# Fitting a minibinder to an SCP2 domain

A binder at this site has to cover an oily patch of leucine and methionine side chains while accommodating the lysines, aspartates and other polar groups around it. The target is an SCP2 domain-containing protein from Alphaproteobacteria, and the sequence shown may be just one domain of it. All structures and effects described here are computed, not measured.

Target sequence: MTLRSLADLVNDDVALVRRGRYLSTSFIVGIGKDDWLVTVENGKIADVKTPPPLMASSAFAIRASKSVWDALWKPFPAPGYHDIFAMTKSGEMTIDGDLYPMMANLQYLKDILAAPRGNS

Starting minibinder, 89 residues: EYHFPFLDGDTLGPRQIQNFKDLVDLVMSKIRKSKKDNPEILKEAEDLEKQGERVAKRAEKGDLSEEEKEAARKEMRRILSRLFELLKQ

Backbone model:
Amino acid sequence: MTLRSLADLVNDDVALVRRGRYLSTSFIVGIGKDDWLVTVENGKIADVKTPPPLMASSAFAIRASKSVWDALWKPFPAPGYHDIFAMTKSGEMTIDGDLYPMMANLQYLKDILAAPRGNS
Amino acid sequence: EYHFPFLDGDTLGPRQIQNFKDLVDLVMSKIRKSKKDNPEILKEAEDLEKQGERVAKRAEKGDLSEEEKEAARKEMRRILSRLFELLKQ
Repeated sequence: MTLRSLADLVNDDVALVRRGRYLSTSFIVGIGKDDWLVTVENGKIADVKTPPPLMASSAFAIRASKSVWDALWKPFPAPGYHDIFAMTKSGEMTIDGDLYPMMANLQYLKDILAAPRGNS
Repeated sequence: EYHFPFLDGDTLGPRQIQNFKDLVDLVMSKIRKSKKDNPEILKEAEDLEKQGERVAKRAEKGDLSEEEKEAARKEMRRILSRLFELLKQ
């Protein structure tokens, strides 16, 4: 599973887009050695790029190994891998940068990052 | 200044309680790293963490009245706001 389908998975979910409609930001998702730049505009995924463009900026970054992301994205994740914050508490995932956009839109961000779970 | 939409409204369920605990843990991790040489900030943050543990434990029992739920949400907002202010100092 990769983030290439994220826009399709998120942008067709009207309720999810509406829930994030006041959020416009960009952030890094680090999957092993590969960084992905995700850009959100008013709750829609506007762009997903890997690698991030040269000189691109982001508000925050969420990083883990590929196997940790794969565990989160299983249809029925094991306990401890069902939620990004269970993995930040265990140290398997890190979040760095400006925490406020994430804190203000926590449920939206949890939902979009879990969206690949249902897609095979 | 700091708004936490997941604590708005009239509910206080397991997802909201877990989100609160997750945010407290994250902010405390950042405070311990960036404020390691400021014992006054660390002491206040740790007191707030303990307050957060108590309110979360009370809410997890699931027998709160509507008035008690609103008081718990208000306390959670206060704790998170103050922790975020300490992180920014």

The binder's first helix lies across the site, with Leu23 and Leu26 on the hydrophobic patch and Asp22, Asp25 and Lys30 in salt bridges. Its N-terminal loop runs past target Tyr100, Met103 and Ala104, and Phe84 reaches target Met103 from the third helix. Each step makes one edit to the parent, the best design so far, and is compared with it.

## Polar side chains on the first helix

The run opens with Asn19Phe. The binder's Asn19 rests against target Leu106 and hydrogen-bonds to target Lys110. With Asn19Phe in place, predicted binding is weaker than for the parent. The complex cannot be placed reliably, so there are no new contacts to interpret. Losing a hydrogen-bonding group beside the lysine is a possible cause.

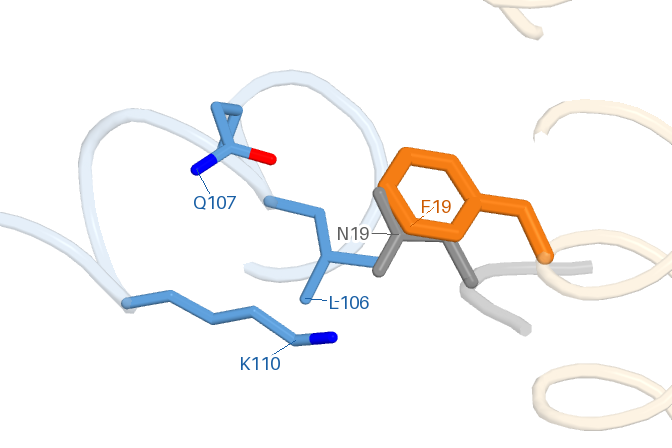
Asn19Phe near target Leu106, Gln107 and Lys110, with the old side chain in gray, the new one in orange and target residues in blue. Only one of the repeated predictions is pictured each time, with dashes for its possible hydrogen bonds; the discussion ignores those that don't recur across predictions.

Asn19Tyr replaces the same asparagine, again in contact with target Leu106 and Lys110. The takeaway is that predicted binding holds steady. The tyrosine lies against target Leu106, Gln107 and Lys110 and hydrogen-bonds to Gln107, while binder Leu26 loses touch with target Ile95. Since only a hydroxyl separates tyrosine from phenylalanine, the position seems to accept a ring if it brings a polar group. The parent keeps Asn19.

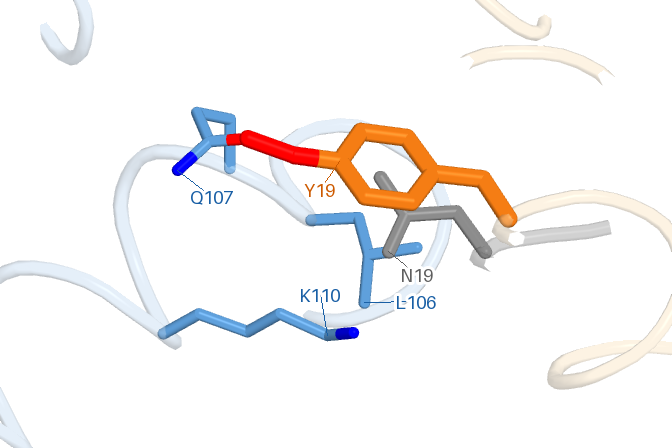
Asn19Tyr with target Leu106, Gln107 and Lys110.

Asp25Val removes the binder carboxylate that pairs with target Lys89. Per the model, this probably does not alter affinity. The valine makes no lasting contact, which suggests that the salt bridge contributes little, as is common when water competes for both charges.

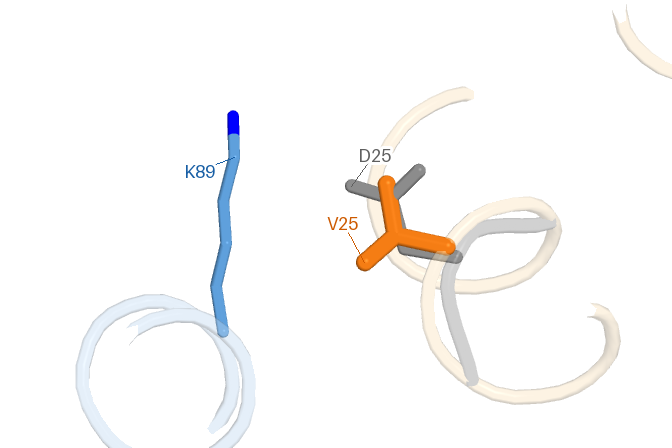
Asp25Val with target Lys89.

## The N-terminus and target Tyr100

Glu1Asp shortens the binder's first residue, which only grazes target Tyr100. The prediction is no change in binding. The aspartate has no steady hold on the target, but there was presumably little to lose at this chain end.

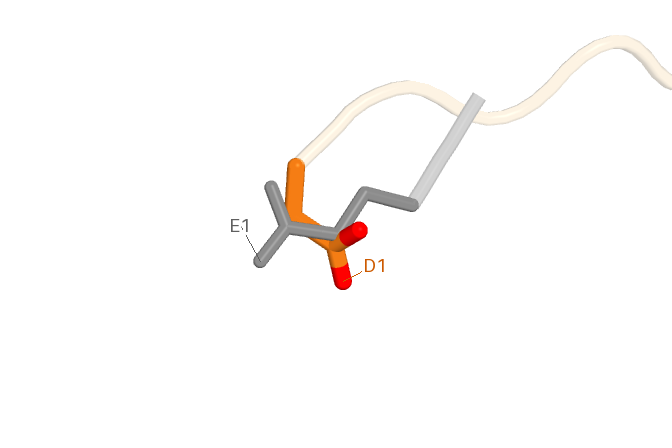
Glu1Asp, with no target residue near enough to be drawn.

Tyr2Gln replaces the binder ring that leans on target Tyr100. With glutamine in place, modelled binding is about the same as for the parent. Gln2 both lies against that tyrosine and hydrogen-bonds to it, while binder Leu26 lets go of target Ile95. Apparently this contact does not require an aromatic ring.

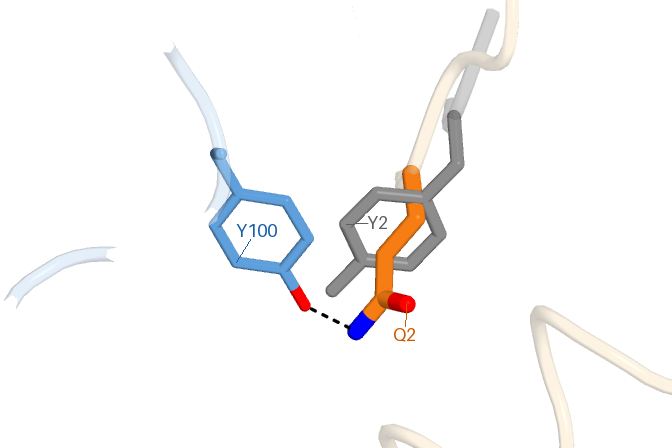
Tyr2Gln with target Tyr100.

Tyr2Phe takes only the hydroxyl off the same ring beside target Tyr100. Here the computed binding holds steady. Phe2 keeps the contact, so the hydroxyl looks dispensable. Binder Arg15 also picks up a salt bridge to target Asp111, with no net benefit. The starting design is still the parent.

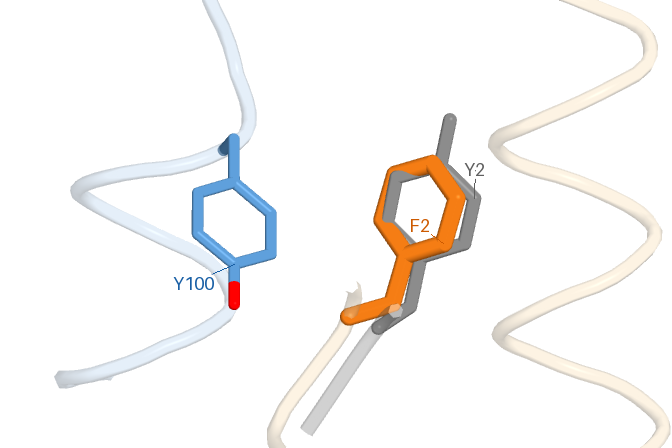
Tyr2Phe with target Tyr100.

## The hydrophobic patch and its borders

Val27Leu lengthens a side chain on the binder's first helix that has no consistent contact with the target. The model says this probably boosts affinity, and by a large margin. Leu27 reaches target Met103, already a partner of binder Phe4, Leu23 and Phe84. The likely explanation is that the extra carbon completes a hydrophobic cluster around the methionine, and leucine also suits a helix better than valine does.

The gain comes even though binder Leu26 loses target Ile95 and Leu99, and binder Arg15 moves close to the like charge of target Arg19. This design becomes the parent.

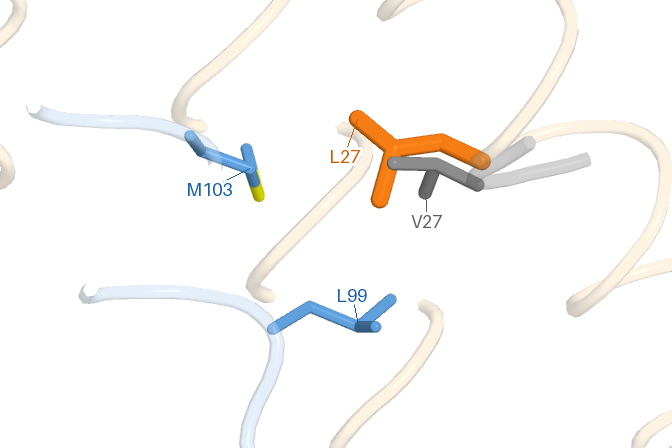
Val27Leu with target Leu99 and Met103.

Arg15Lys changes that binder arginine, which lies against target Gln107 as well as near target Arg19. The result is no predicted change in binding. Lys15 just brushes Gln107 and is no longer close to Arg19. Either both interactions are minor or their losses cancel.

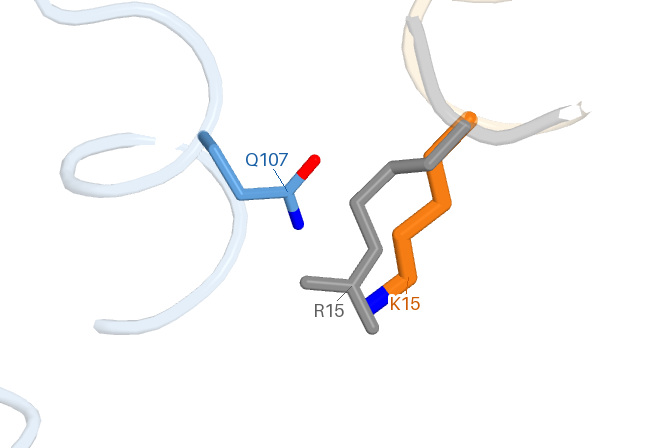
Arg15Lys with target Gln107.

Lys30Phe replaces a binder lysine that hydrogen-bonds to the backbone of target Ile95, forms a salt bridge with target Asp96 and lies along target Leu99. With Lys30Phe in place, binding is predicted to be far weaker than for the parent.

The ring touches all the same residues, binder Leu26 recovers target Ile95 and Leu99, and binder Arg15 moves away from target Arg19. That sounds favorable, but a phenyl group cannot satisfy a backbone carbonyl or a carboxylate. It probably covers these groups while depriving them of a partner, whereas lysine offers a hydrocarbon stem to the leucine and a charged tip to the strand. Lys30 stays.

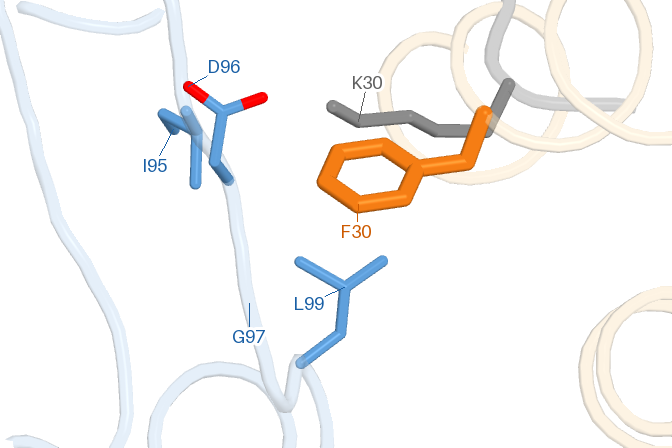
Lys30Phe with target Ile95, Asp96, Gly97 and Leu99.

## Target Lys89 and the N-terminal loop

Asp25Ser returns to the binder aspartate, which in this parent both touches target Lys89 and forms a salt bridge with it. The upshot is that expected binding holds steady. Serine hardly reaches the lysine, so, as with valine, the ion pair appears expendable.

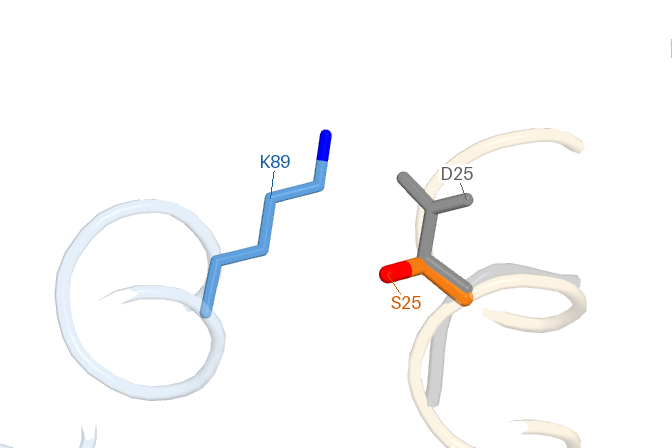
Asp25Ser with target Lys89.

His3Gly strips the side chain from a binder residue whose backbone hydrogen-bonds to target Tyr100. According to the model, affinity is probably unaltered. Glycine makes the same bond, consistent with an interaction that needs only the main chain.

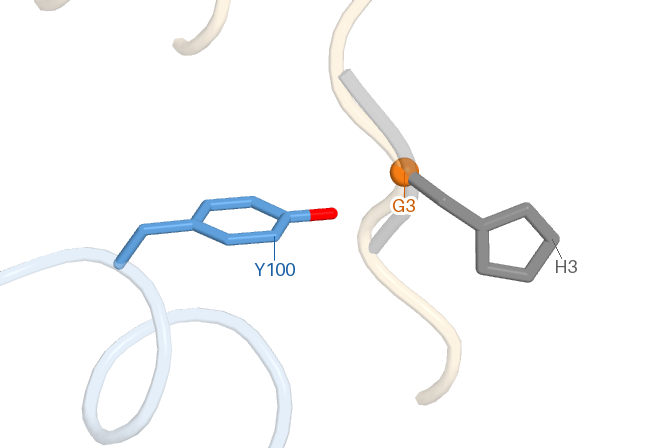
His3Gly with target Tyr100.

Asp25Glu extends the binder carboxylate paired with target Lys89 by one carbon. Again, no change in binding is predicted. Glutamate preserves both the contact and the salt bridge. Keeping the charge and removing it come out alike, so position 25 seems permissive, and the parent retains aspartate.

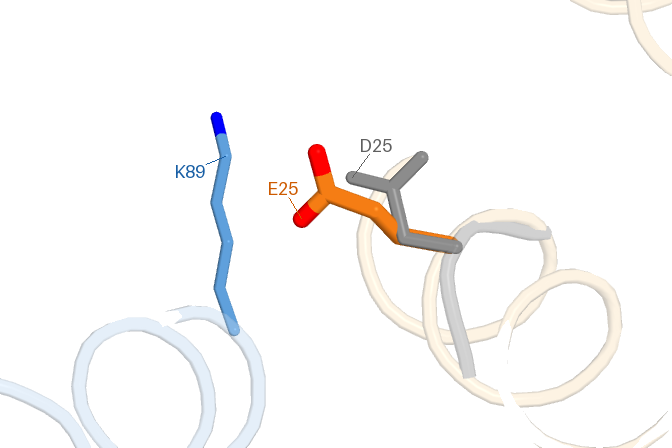
Asp25Glu with target Lys89.

Phe4Thr removes a binder ring that sits on target Met103. With threonine in place, computed binding is about the same as for the parent. Thr4 only skims target Ala104, and binder His3 settles against that alanine. This new contact may compensate, or the helical side chains may already cover the methionine well enough.

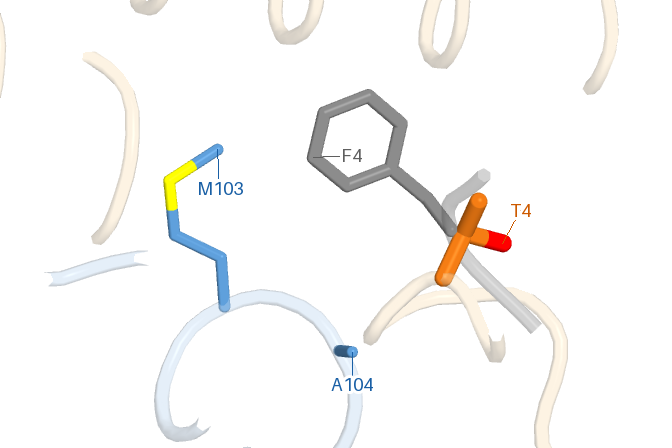
Phe4Thr with target Met103 and Ala104.

Tyr2Ile puts a branched aliphatic group in place of the binder ring on target Tyr100. The takeaway this time is that predicted binding deteriorates. Ile2 still touches the tyrosine, and binder Arg15 is no longer near target Arg19, so the contacts do not explain the loss. Branching next to the backbone, absent from tyrosine, phenylalanine and glutamine, may suit the loop poorly, although those variants were compared on an earlier parent. Tyr2 stays.

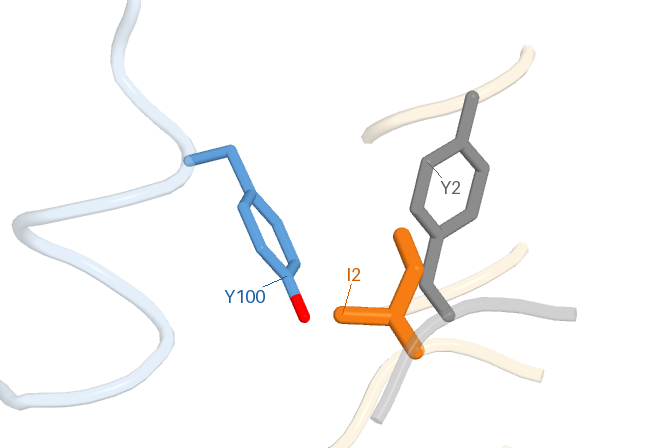
Tyr2Ile with target Tyr100.

## Around target Gln107 and Ala104

Phe6Val shrinks a binder loop residue that makes only glancing contact with target Met103. In the model, this probably leaves affinity unchanged. Valine lightly brushes target Ala104 and Gln107 instead, which suggests that the large ring was doing little for the interface.

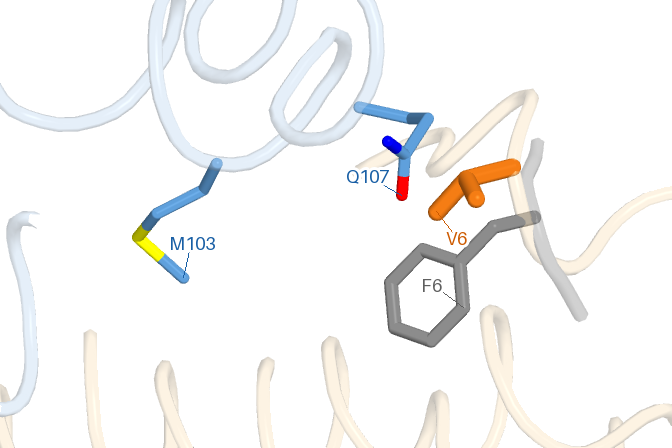
Phe6Val with target Met103 and Gln107.

Arg15Gln neutralizes the binder side chain that lies on target Gln107 near target Arg19. The computed verdict is no change in binding. Glutamine keeps the Gln107 contact, and binder Leu23 gains one with target Met102. Removing the like-charge pairing brings no benefit, so any repulsion is probably mild.

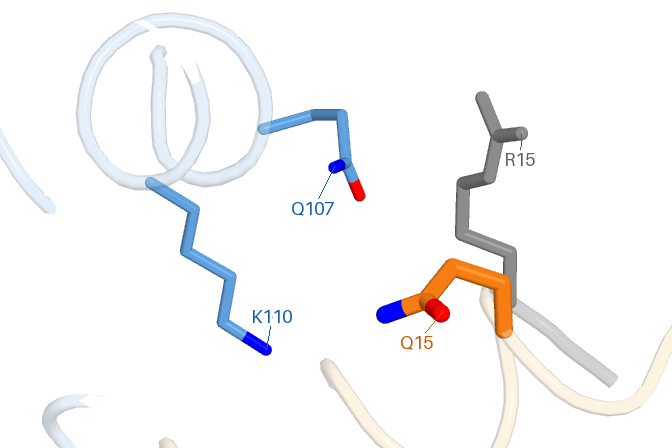
Arg15Gln with target Gln107 and Lys110.

Phe6Asp puts a carboxylate where the binder's ring grazes target Met103. With Phe6Asp in place, predicted binding is stronger than for the parent. Asp6 makes only faint contact with target Leu106 and Gln107, too little to explain the gain. Since valine made no difference, simply removing the ring seems insufficient. A small polar residue may be more comfortable in this loop, or may benefit from the target's nearby positive charges. The edit is carried forward alongside Leu27.

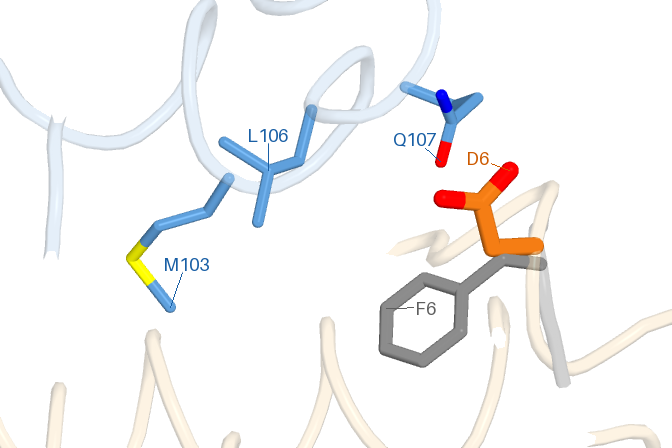
Phe6Asp with target Met103, Leu106 and Gln107.

Arg15Thr places a short side chain where the binder's arginine still touches target Gln107 and approaches target Arg19. Here, modelled binding holds steady. Threonine maintains the Gln107 contact without the charge. Together with lysine and glutamine, it suggests that neither length nor charge matters much here, and the parent keeps Arg15.

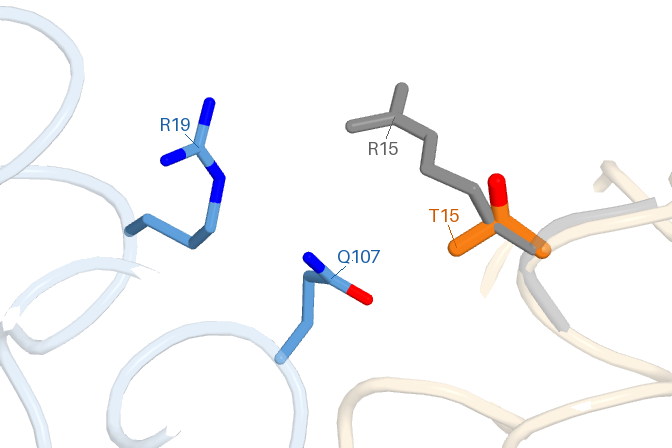
Arg15Thr with target Arg19 and Gln107.

Pro5His replaces the binder proline that rests on target Ala104. Per the model, the edit probably boosts affinity. His5 keeps that contact, reaches target Tyr22 and forms a backbone-to-backbone hydrogen bond with Ala104. Binder Asp6 also closes up against target Gln107, while binder Leu26 loses target Met102.

Proline has no amide hydrogen to donate, so replacing it plausibly lets the loop fasten to the target's main chain. This step cannot separate that effect from the contribution of the imidazole ring. The edit is kept.

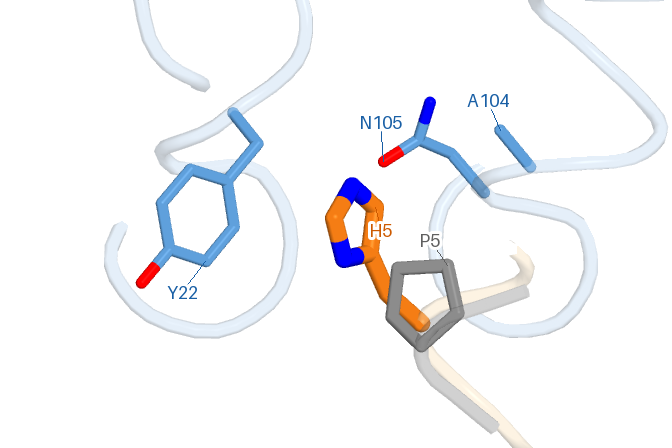
Pro5His with target Tyr22, Ala104 and Asn105.

## The assembled interface

The best design of the run carries Pro5His/Phe6Asp/Val27Leu. It is predicted to bind far better than the starting design, and its interface is modelled with confidence.

Final sequence: EYHFHDLDGDTLGPRQIQNFKDLVDLLMSKIRKSKKDNPEILKEAEDLEKQGERVAKRAEKGDLSEEEKEAARKEMRRILSRLFELLKQ

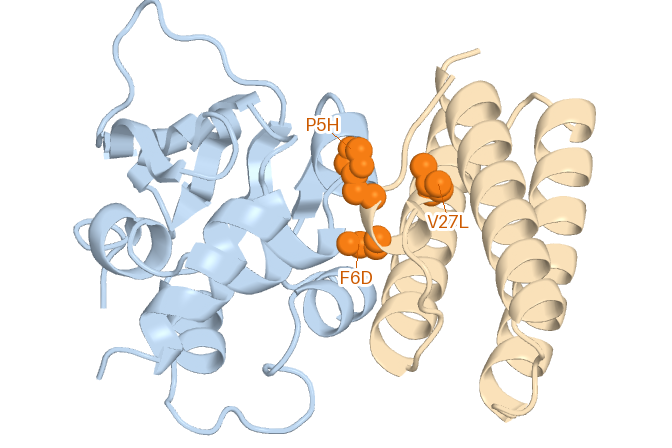
The final complex, with the target in pale blue, the binder in pale orange and the side chains that differ from the start as orange spheres.

## What the target asks of a binder

The predictions favor hydrophobic cover for target Met103, above all a leucine at binder position 27, where valine falls short. Binder Leu23 and Phe84 share that cluster, Leu26 ends up against target Phe85, and Asp22 pairs with target Lys110, but these positions were never edited and their importance is untested.

At the borders, the predictions favor polar partners. Binder Lys30 suits the backbone of target Ile95 and the charge of target Asp96, and binder position 19 appears to need a hydrogen-bonding side chain, such as asparagine or tyrosine, near target Gln107 and Lys110. Phenylalanine is best avoided at both, especially at 30.

In the binder's loop, they favor histidine over proline at position 5, with its backbone bonded to target Ala104, and aspartate at 6, which in the final model hydrogen-bonds to the backbone of target Gln107. Position 2 accepts tyrosine, phenylalanine or glutamine against target Tyr100, but disfavors isoleucine. Binder positions 1, 3, 4, 15 and 25 tolerate every replacement tried, so a contact seen in the model, even a salt bridge, need not add to predicted affinity.